# A minibinder against pantoate--beta-alanine ligase

The binder covers a surface of *Bradyrhizobium* pantoate--beta-alanine ligase (AMP-forming) built from helices, loops and a little strand, where aromatic side chains lie among charged ones. All structures and outcomes here are computed, and none has been measured in the laboratory.

Target: MHLGCLSAGKAFIREVARTGQTIGTVHTLGALHRGHAELIRRAAVENDVAIVTVYPNKIQLRPGGSYDFNLDEDIWLALRSGATAVISSSDTEMFPPGYRTFVSQGDGHLRLGGRDAYLEEAVTGAIRWICYARPTRSYFGLKDIGQAIMVKRAVADLLLDCEIRFVPTVRYKNGVPISSRLRRFNRSELDEWSCLFTALNDARKAIVGGVSSVKDLVASATSQIKFRHFKLDFVRIVDADNFEDLEQAKLPFIIFGAAAARGLKIFDSIYVPDRDTLVKGPSDIWIDLPE

Starting binder: SDLEIVKEVEEAIKKVKNPEIREILEDLLDAMLDPDSEGDDIEDLMLEALRKGYSAEKIEAIIKKLAKVLGGRAVFADRYLRKAAREYEAERS

Predicted structure:
């Protein structure tokens, strides 16, 4: 079922709530892919009703930009993945004239790889959807672990009654995560990109092997990355709770790296919350590379 | 149309005489129009433009011109600009 405005979506949500049914949500900007399909599948399995929200982004109108948004394709993917309903909204509904409210979570040491502004946009959006839908559970991919952690904190800090669930990353077998930004790279470039995940995962394995110096781990990972078409920006290992750079690898932590090409900054990460994940590795979902 | 608005901004950027500022503004336009761009990249580009002598008022005019195209991102772009401008002024004080 597609609900094309906030008022129709709210009427549906109120009816579900009136009957005591549980609600799982997946909040999106559209352009759905197999990573979103896994979020939706998990929401549908764990709740009575699974709702996907779509605030459609504008397409990039210049050569080499992001691919086109298609709401009908997004609705089909969501429903096929187990969504009960898809709620889409317009710019005017989401951002009426005079909109001035932002969710901010303190100063820059809480940011992952930058200023708090980028997390603020994502966290504000997620919190607004959670307040709107009032779900039992809301689902976020580990591919965006910084955003996912900060949304979970915002829910706790704002005393919202919603459980945040983290869902394993969907990756090609060479380690490349499913990403709309990577669609415009050819197979050779994707194979090159895979060396980022390999370097991050080898850093995790080195920690299992007794290496604890973050400086040494980052230096080794950086030297291992051989980019021709990408420019490496950084490799960092940070405390998962406060995002500060660690001197020694201490749980919980995030290993992440970023690189740029063709005007895009792309990053990958491995979230290591506990010793089981440290030893066994991330429980990501692996799929065959497209032909 | 949205395409005409973007083209007008592109043409205005091409007329910027300083090639360093022109490159920064081209990157800024790309970042603002890309739904996958992170806000800290946009804010950093704005700060870099300010450091090179491009005014906050001119950046604000670009955001306003693109408002229909950007939708909700226009609200966040304005906030990033205010943060970048405050940081730039603090550096000079």
């Amino acid at each position: 079922m597609h609900l094309g405005c906030l008022s129709a979506g709210k009427a549906f949500i109120r009816e579900v709530a009136r009957t005591g049914q549980t609600i799982g949500t997946v909040h999106t900007l559209g352009a759905l892919h197999r990573g979103h399909a896994e979020l939706i599948r998990r929401a549908a399995v764990e709740n009575d009703v699974a709702i996907v929200t779509v605030y459609p982004n504008k397409i990039q109108l210049r050569p080499g930009g992001s691919y086109d948004f298609n709401l009908d394709e997004d609705i089909w993917l969501a429903l096929r993945s187990g969504a009960t309903a898809v709620i889409s909204s317009s710019d005017t509904e989401m951002f009426p004239p005079g909109y001035r409210t932002f969710v901010s979570q303190g100063d820059g040491h809480l940011r992952l790889g930058g200023r708090d502004a980028y997390l603020e946009e994502a966290v504000t959006g997620a919190i607004r959807w959670i307040c709107y839908a009032r779900p039992t559970r809301s689902y976020f991919g580990l591919k965006d672990i910084g955003q996912a952690i900060m949304v979970k904190r915002a829910v706790a800090d704002l005393l919202l009654d919603c459980e945040i669930r983290f869902v394993p990353t969907v990756r090609y077998k060479n380690g490349v995560p499913i990403s709309s930004r990577l669609r415009r790279f050819n197979r050779s470039e994707l194979d090159e990109w895979s060396c980022l995940f390999t370097a991050l995962n080898d850093a995790r394995k080195a920690i299992v092997g007794g290496v604890s110096s973050v400086k040494d781990l980052v230096a080794s990972a950086t030297s291992q990355i051989k980019f021709r078409h990408f420019k490496l920006d950084f490799v960092r290992i940070v405390d998962a709770d406060n995002f500060e750079d660690l001197e020694q690898a201490k749980l919980p932590f995030i290993i992440f790296g970023a690189a740029a090409a063709r005007g895009l900054k792309i990053f990958d990460s491995i979230y290591v919350p506990d010793r089981d994940t440290l030893v066994k590795g991330p429980s990501d979902i692996w799929i065959d590379l497209p032909e | 149309s949205d395409l005409e608005i973007v083209k007008e901004v592109e043409e205005a950027i091409k007329k910027v005489k300083n090639p360093e500022i022109r490159e920064i503004l081209e990157d800024l336009l790309d970042a603002m129009l890309d739904p996958d761009s992170e806000g800290d990249d946009i804010e950093d580009l704005m700060l870099e433009a300010l450091r090179k002598g491009y005014s906050a008022e001119k950046i604000e005019a670009i955001i306003k011109k693109l408002a229909k195209v950007l939708g909700g991102r226009a609200v966040f772009a304005d906030r990033y600009l205010r943060k970048a401008a405050r940081e730039y002024e603090a550096e000079r004080s």

Each candidate is compared with the baseline, the best design so far. Residues belong to the binder unless marked as the target's.

## 1. D30E and L33F

In helix 2, D30 grazes target R62 and L33 rests against it. The pair is predicted to be harmless but no help, so the baseline stays. E30 forms a salt bridge with target R62, and F33 adds target I59, yet the extra contacts bring no net gain.

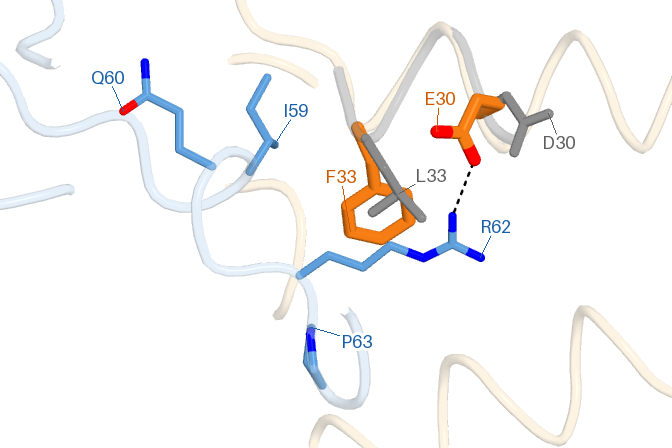
D30E and L33F near target I59 and R62, with old side chains gray, new ones orange and target residues blue. Each close-up shows one of several predicted models, with close polar atoms joined by dashes; the discussion ignores those that don't recur across predictions.

## 2. D2E and F76Q

D2, in helix 1, brushes target L61, while F76, in helix 5, nestles among target F95, F102, E121 and T124. The candidate scores far below the baseline and is dropped. No reliable binding arrangement emerges. Losing a ring from an aromatic cluster is the likelier cause, although F76Q is not tested alone.

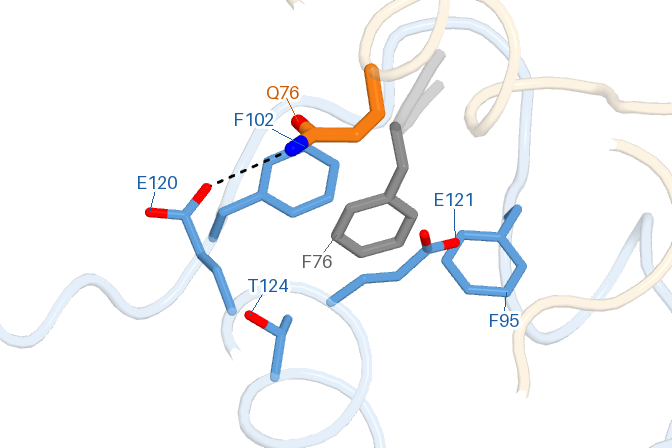
F76Q with target F95, F102, E121 and T124.

## 3. E23K and E38Y

E23, in helix 2, makes no lasting target contact, and loop residue E38 just reaches target Y118. Together the substitutions are predicted to be helpful, and both enter the baseline. Y38 lies against target Y118, R181, K265 and F267 and hydrogen-bonds to target R181. K23 stays off the interface, so the tyrosine may contribute more, but their effects are not separated.

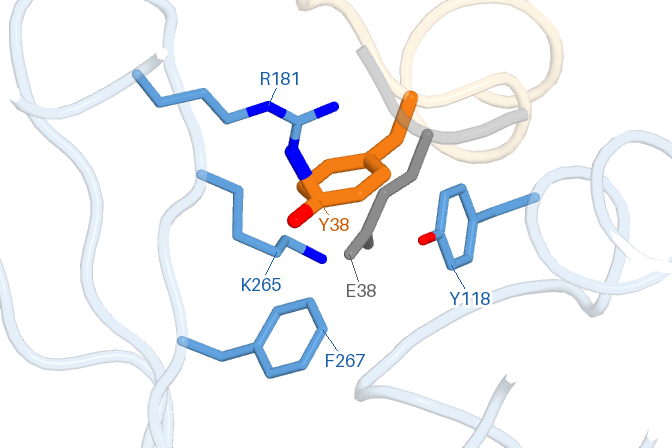
E38Y with target Y118, R181, K265 and F267.

## 4. D40E and L47E

In helix 3, D40 leans on target R115 and hydrogen-bonds to the backbone of target Y118, while L47 skims target R115. This candidate scores below the baseline and is set aside. E40 bonds instead to the backbone of target G114 and touches target A117, and E47 finds no steady partner. The longer acid may overshoot a site that suits aspartate, though L47E could share the blame.

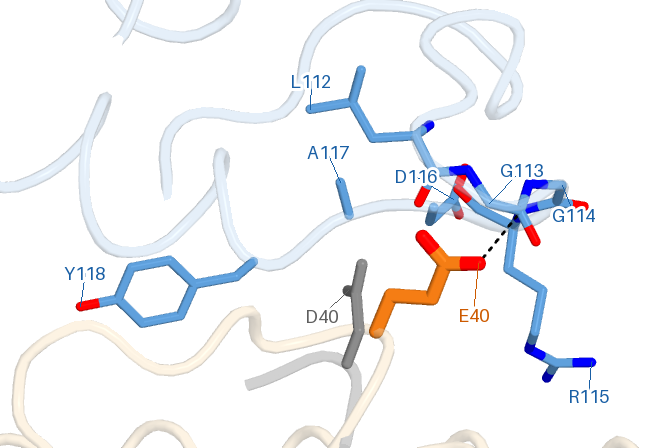
D40E beside target G114 through Y118.

## 5. Y38D

Y38 spans target Y118, R181, K265 and F267. Aspartate scores above it and is carried forward. Of those partners D38 keeps only target Y118, and D36 loses its hold on target Y67. The contacts do not explain the gain, but they show that a broader footprint need not be favored.

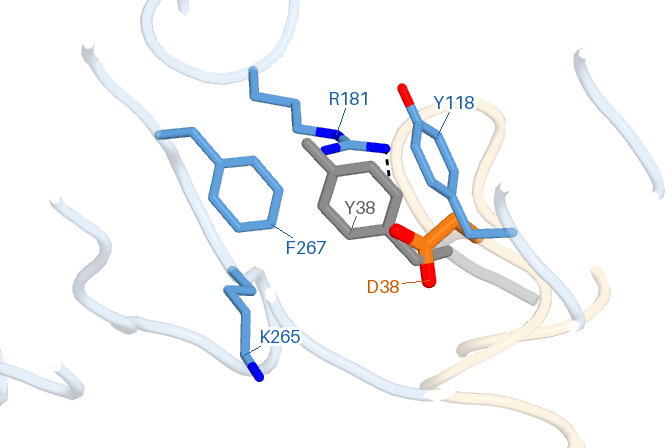
Y38D with target Y118, R181, K265 and F267.

## 6. R73Q

R73, in helix 5, rests on target I59. The substitution is predicted to be helpful and joins the baseline. Q73 hydrogen-bonds to target E121. A shorter, neutral amide may fit more comfortably between that acid and the nonpolar isoleucine.

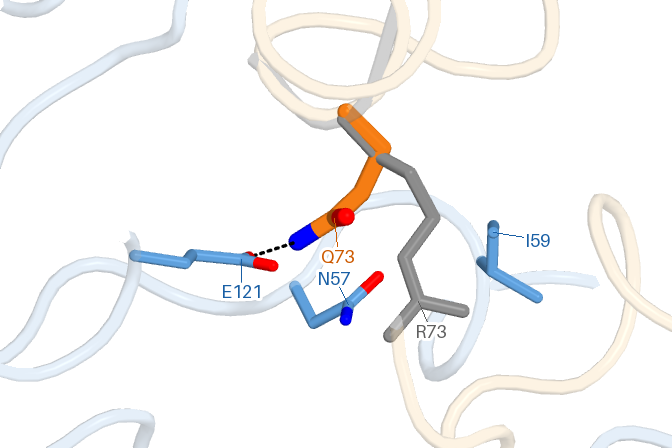
R73Q with target N57, I59 and E121.

## 7. E87Q

Farther along helix 5, E87 forms a salt bridge with target R115. Glutamine is predicted to be harmful, so E87 stays. Q87 has no persistent contact, and E43 also loses its bridge to target R115, although D38 gains one. Since the amide is nearly the same size as the acid, the missing charge is the probable cause.

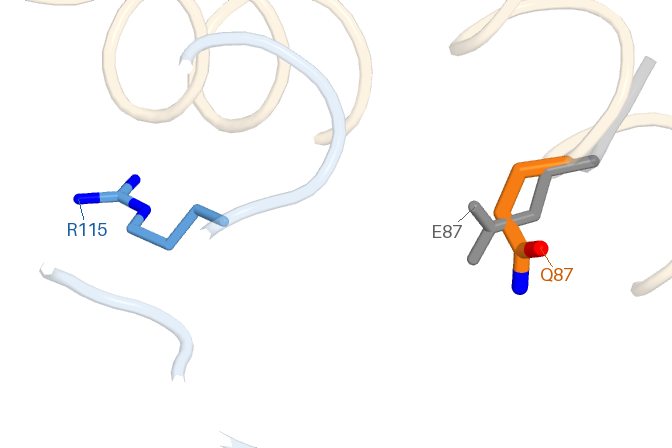
E87Q with target R115.

## 8. D38M and E43L

D38 touches target Y118, while E43, in helix 3, contacts target A117 and forms a salt bridge with target R115. The pair scores above the baseline, and both are kept. M38 reaches target Y118, R181 and F267, and L43 lies along target R115. Flexible methionine plausibly suits the aromatic rings, and leucine the arginine's hydrocarbon stem, but neither can be credited alone.

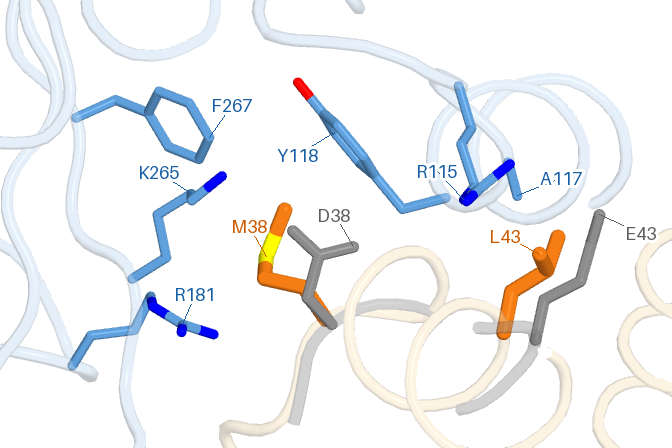
D38M and E43L with target R115, Y118, R181 and F267.

## 9. D34S and G72P

Loop residue D34 forms a salt bridge with target R184, and the backbone of G72, at the start of helix 5, hydrogen-bonds to target D91. These substitutions are predicted to be very harmful and are discarded. The binder shifts, leaving S34 barely at target R184 and P72 against target D91 and F95. Serine lacks the charge and proline lacks a backbone NH, so either loss could matter.

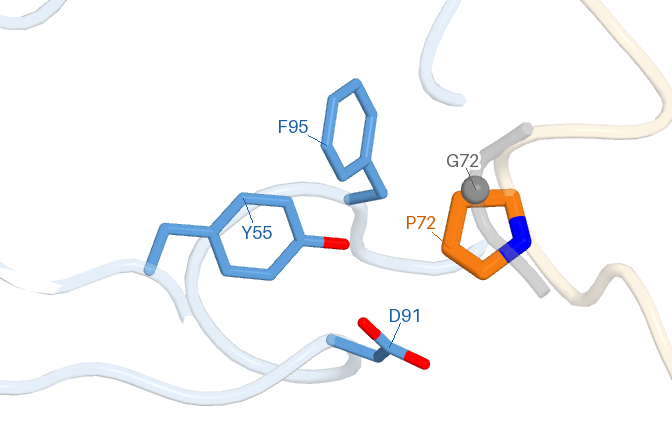
G72P with target Y55, D91 and F95.

## 10. S37D and E87M

S37, in the loop, grazes target R181, while E87 pairs with target R115. Scoring far below the baseline, the candidate is not retained. D37 gains nothing, M87 has no stable partner, and the binder moves, breaking the bridges from D34 and D36 to target R184. This fits a need for charge at position 87, though S37D may add to the damage.

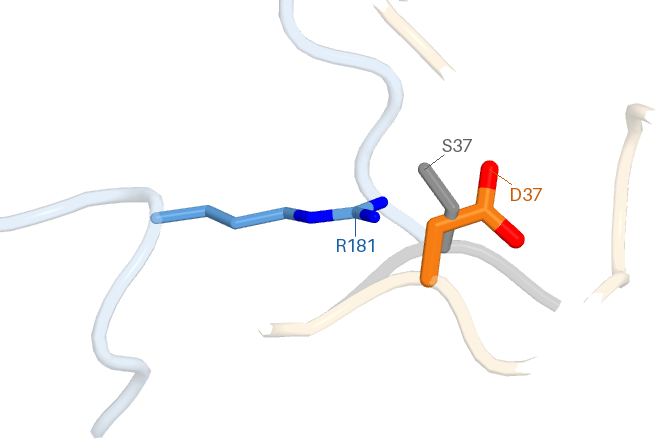
S37D with target R181.

## 11. R79K

R79, in helix 5, lies on target F102 and forms a salt bridge with target E120. Lysine scores far below arginine, which remains. K79 keeps both partners, so its own contacts hardly explain the drop, although P35 and K68 lose their links to target I59 and K58, respectively. Arginine's flat guanidinium group may engage the ring and acid in a way lysine cannot.

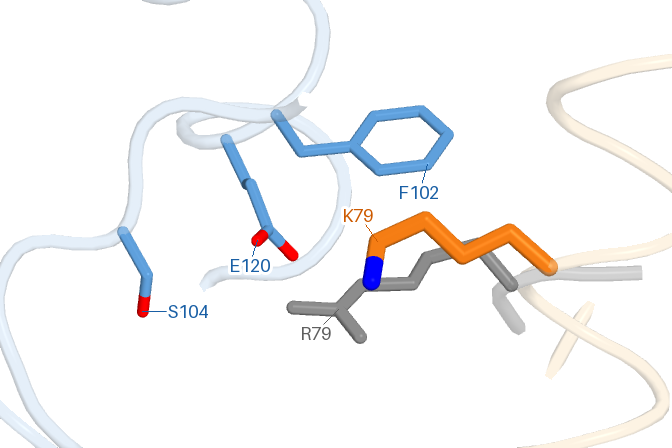
R79K with target F102, S104 and E120.

## 12. M32Q and D36P

M32, in helix 2, brushes target I59. D36, in the loop, makes a backbone hydrogen bond to target R181, touches target L264 and forms a salt bridge with target R184. The combination is predicted to be strongly harmful, and the baseline stands. The binder repositions, with Q32 out of steady contact and P36 against target Y55 and E121. Proline probably unseats the loop, though M32Q may contribute.

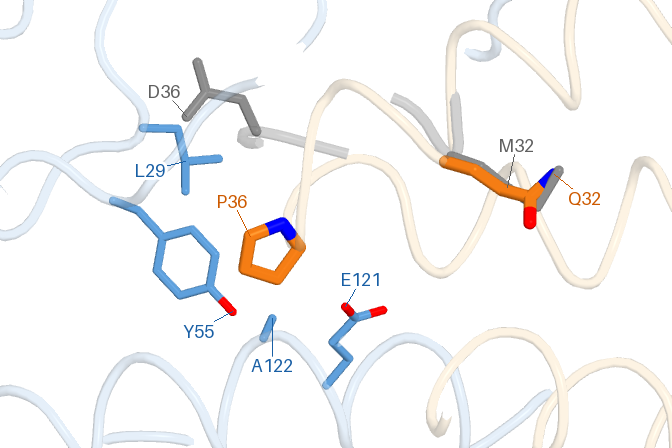
M32Q and D36P with target L29, Y55, E121 and A122.

## 13. P35L and L43A

Loop residue P35 sits against target I59, Q60 and Y67, and L43 against target R115. The candidate falls far below the baseline and is rejected. L35 touches target N57 instead, and A43 offers only a backbone hydrogen bond to target R115. A looser loop, reduced packing on the arginine, or both could be responsible.

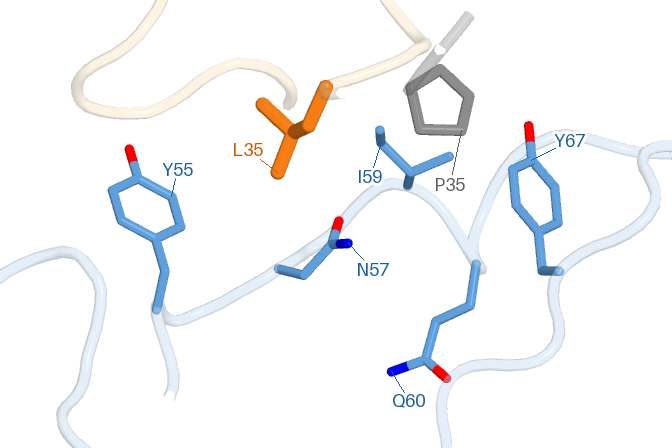
P35L with target N57, I59, Q60 and Y67.

## 14. D40F and D41W

D40 contacts target R115 and hydrogen-bonds to the backbone of target D116, A117 and Y118, despite the nearby like charge. Its neighbor D41 skims target G263. The pair is predicted to be harmful and is not adopted. F40 meets target A117, L119 and F267, with a backbone bond to target Y118, and W41 meets target R115, K265 and F267. The binder shifts, and the added bulk apparently fails to compensate for the lost polar bonds.

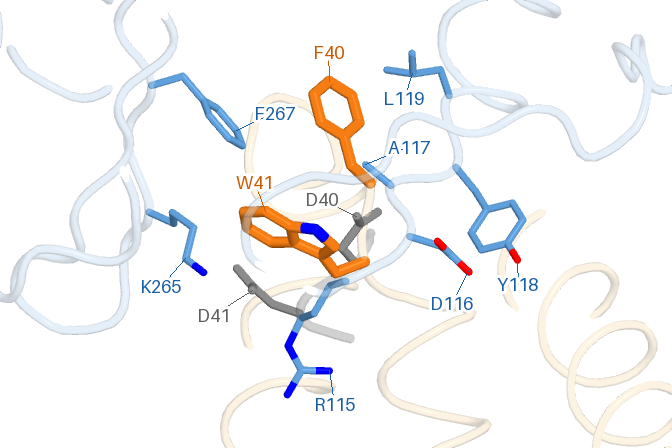
D40F and D41W with target R115 through L119, K265 and F267.

## What the predictions favor

Candidate 8 is the best overall. Carrying E23K, E38M, E43L and R73Q, it scores far above the start, and its interface is modelled with confidence.

Final binder: SDLEIVKEVEEAIKKVKNPEIRKILEDLLDAMLDPDSMGDDILDLMLEALRKGYSAEKIEAIIKKLAKVLGGQAVFADRYLRKAAREYEAERS

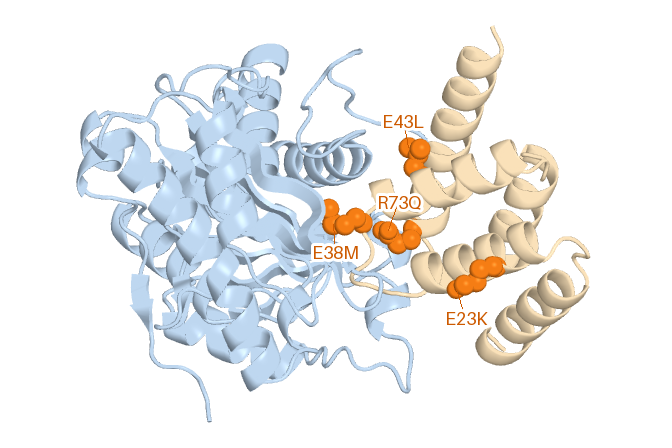
The final complex, with the target pale blue, the binder pale orange and side chains that differ from the start as orange spheres.

Along helix 5, the predictions favor neutral glutamine at 73 near target E121, arginine at 79 against target F102 and E120, and an acid at 87 for target R115. Each is supported by a single substitution.

The remaining preferences rest on paired changes and are less certain. They include an aromatic ring at 76 beside target F95 and F102, glycine at 72, proline at 35, and aspartates at 34 and 36 for target R184. A short acid at 40 suits the target's backbone around A117, and methionine at 38 with leucine at 43 supplies nonpolar packing.

The predictions argue against lysine at 79, neutral residues at 87 and, more tentatively, longer side chains at 40 or prolines where the backbone donates a hydrogen bond. Additional contacts alone do not ensure better predicted binding.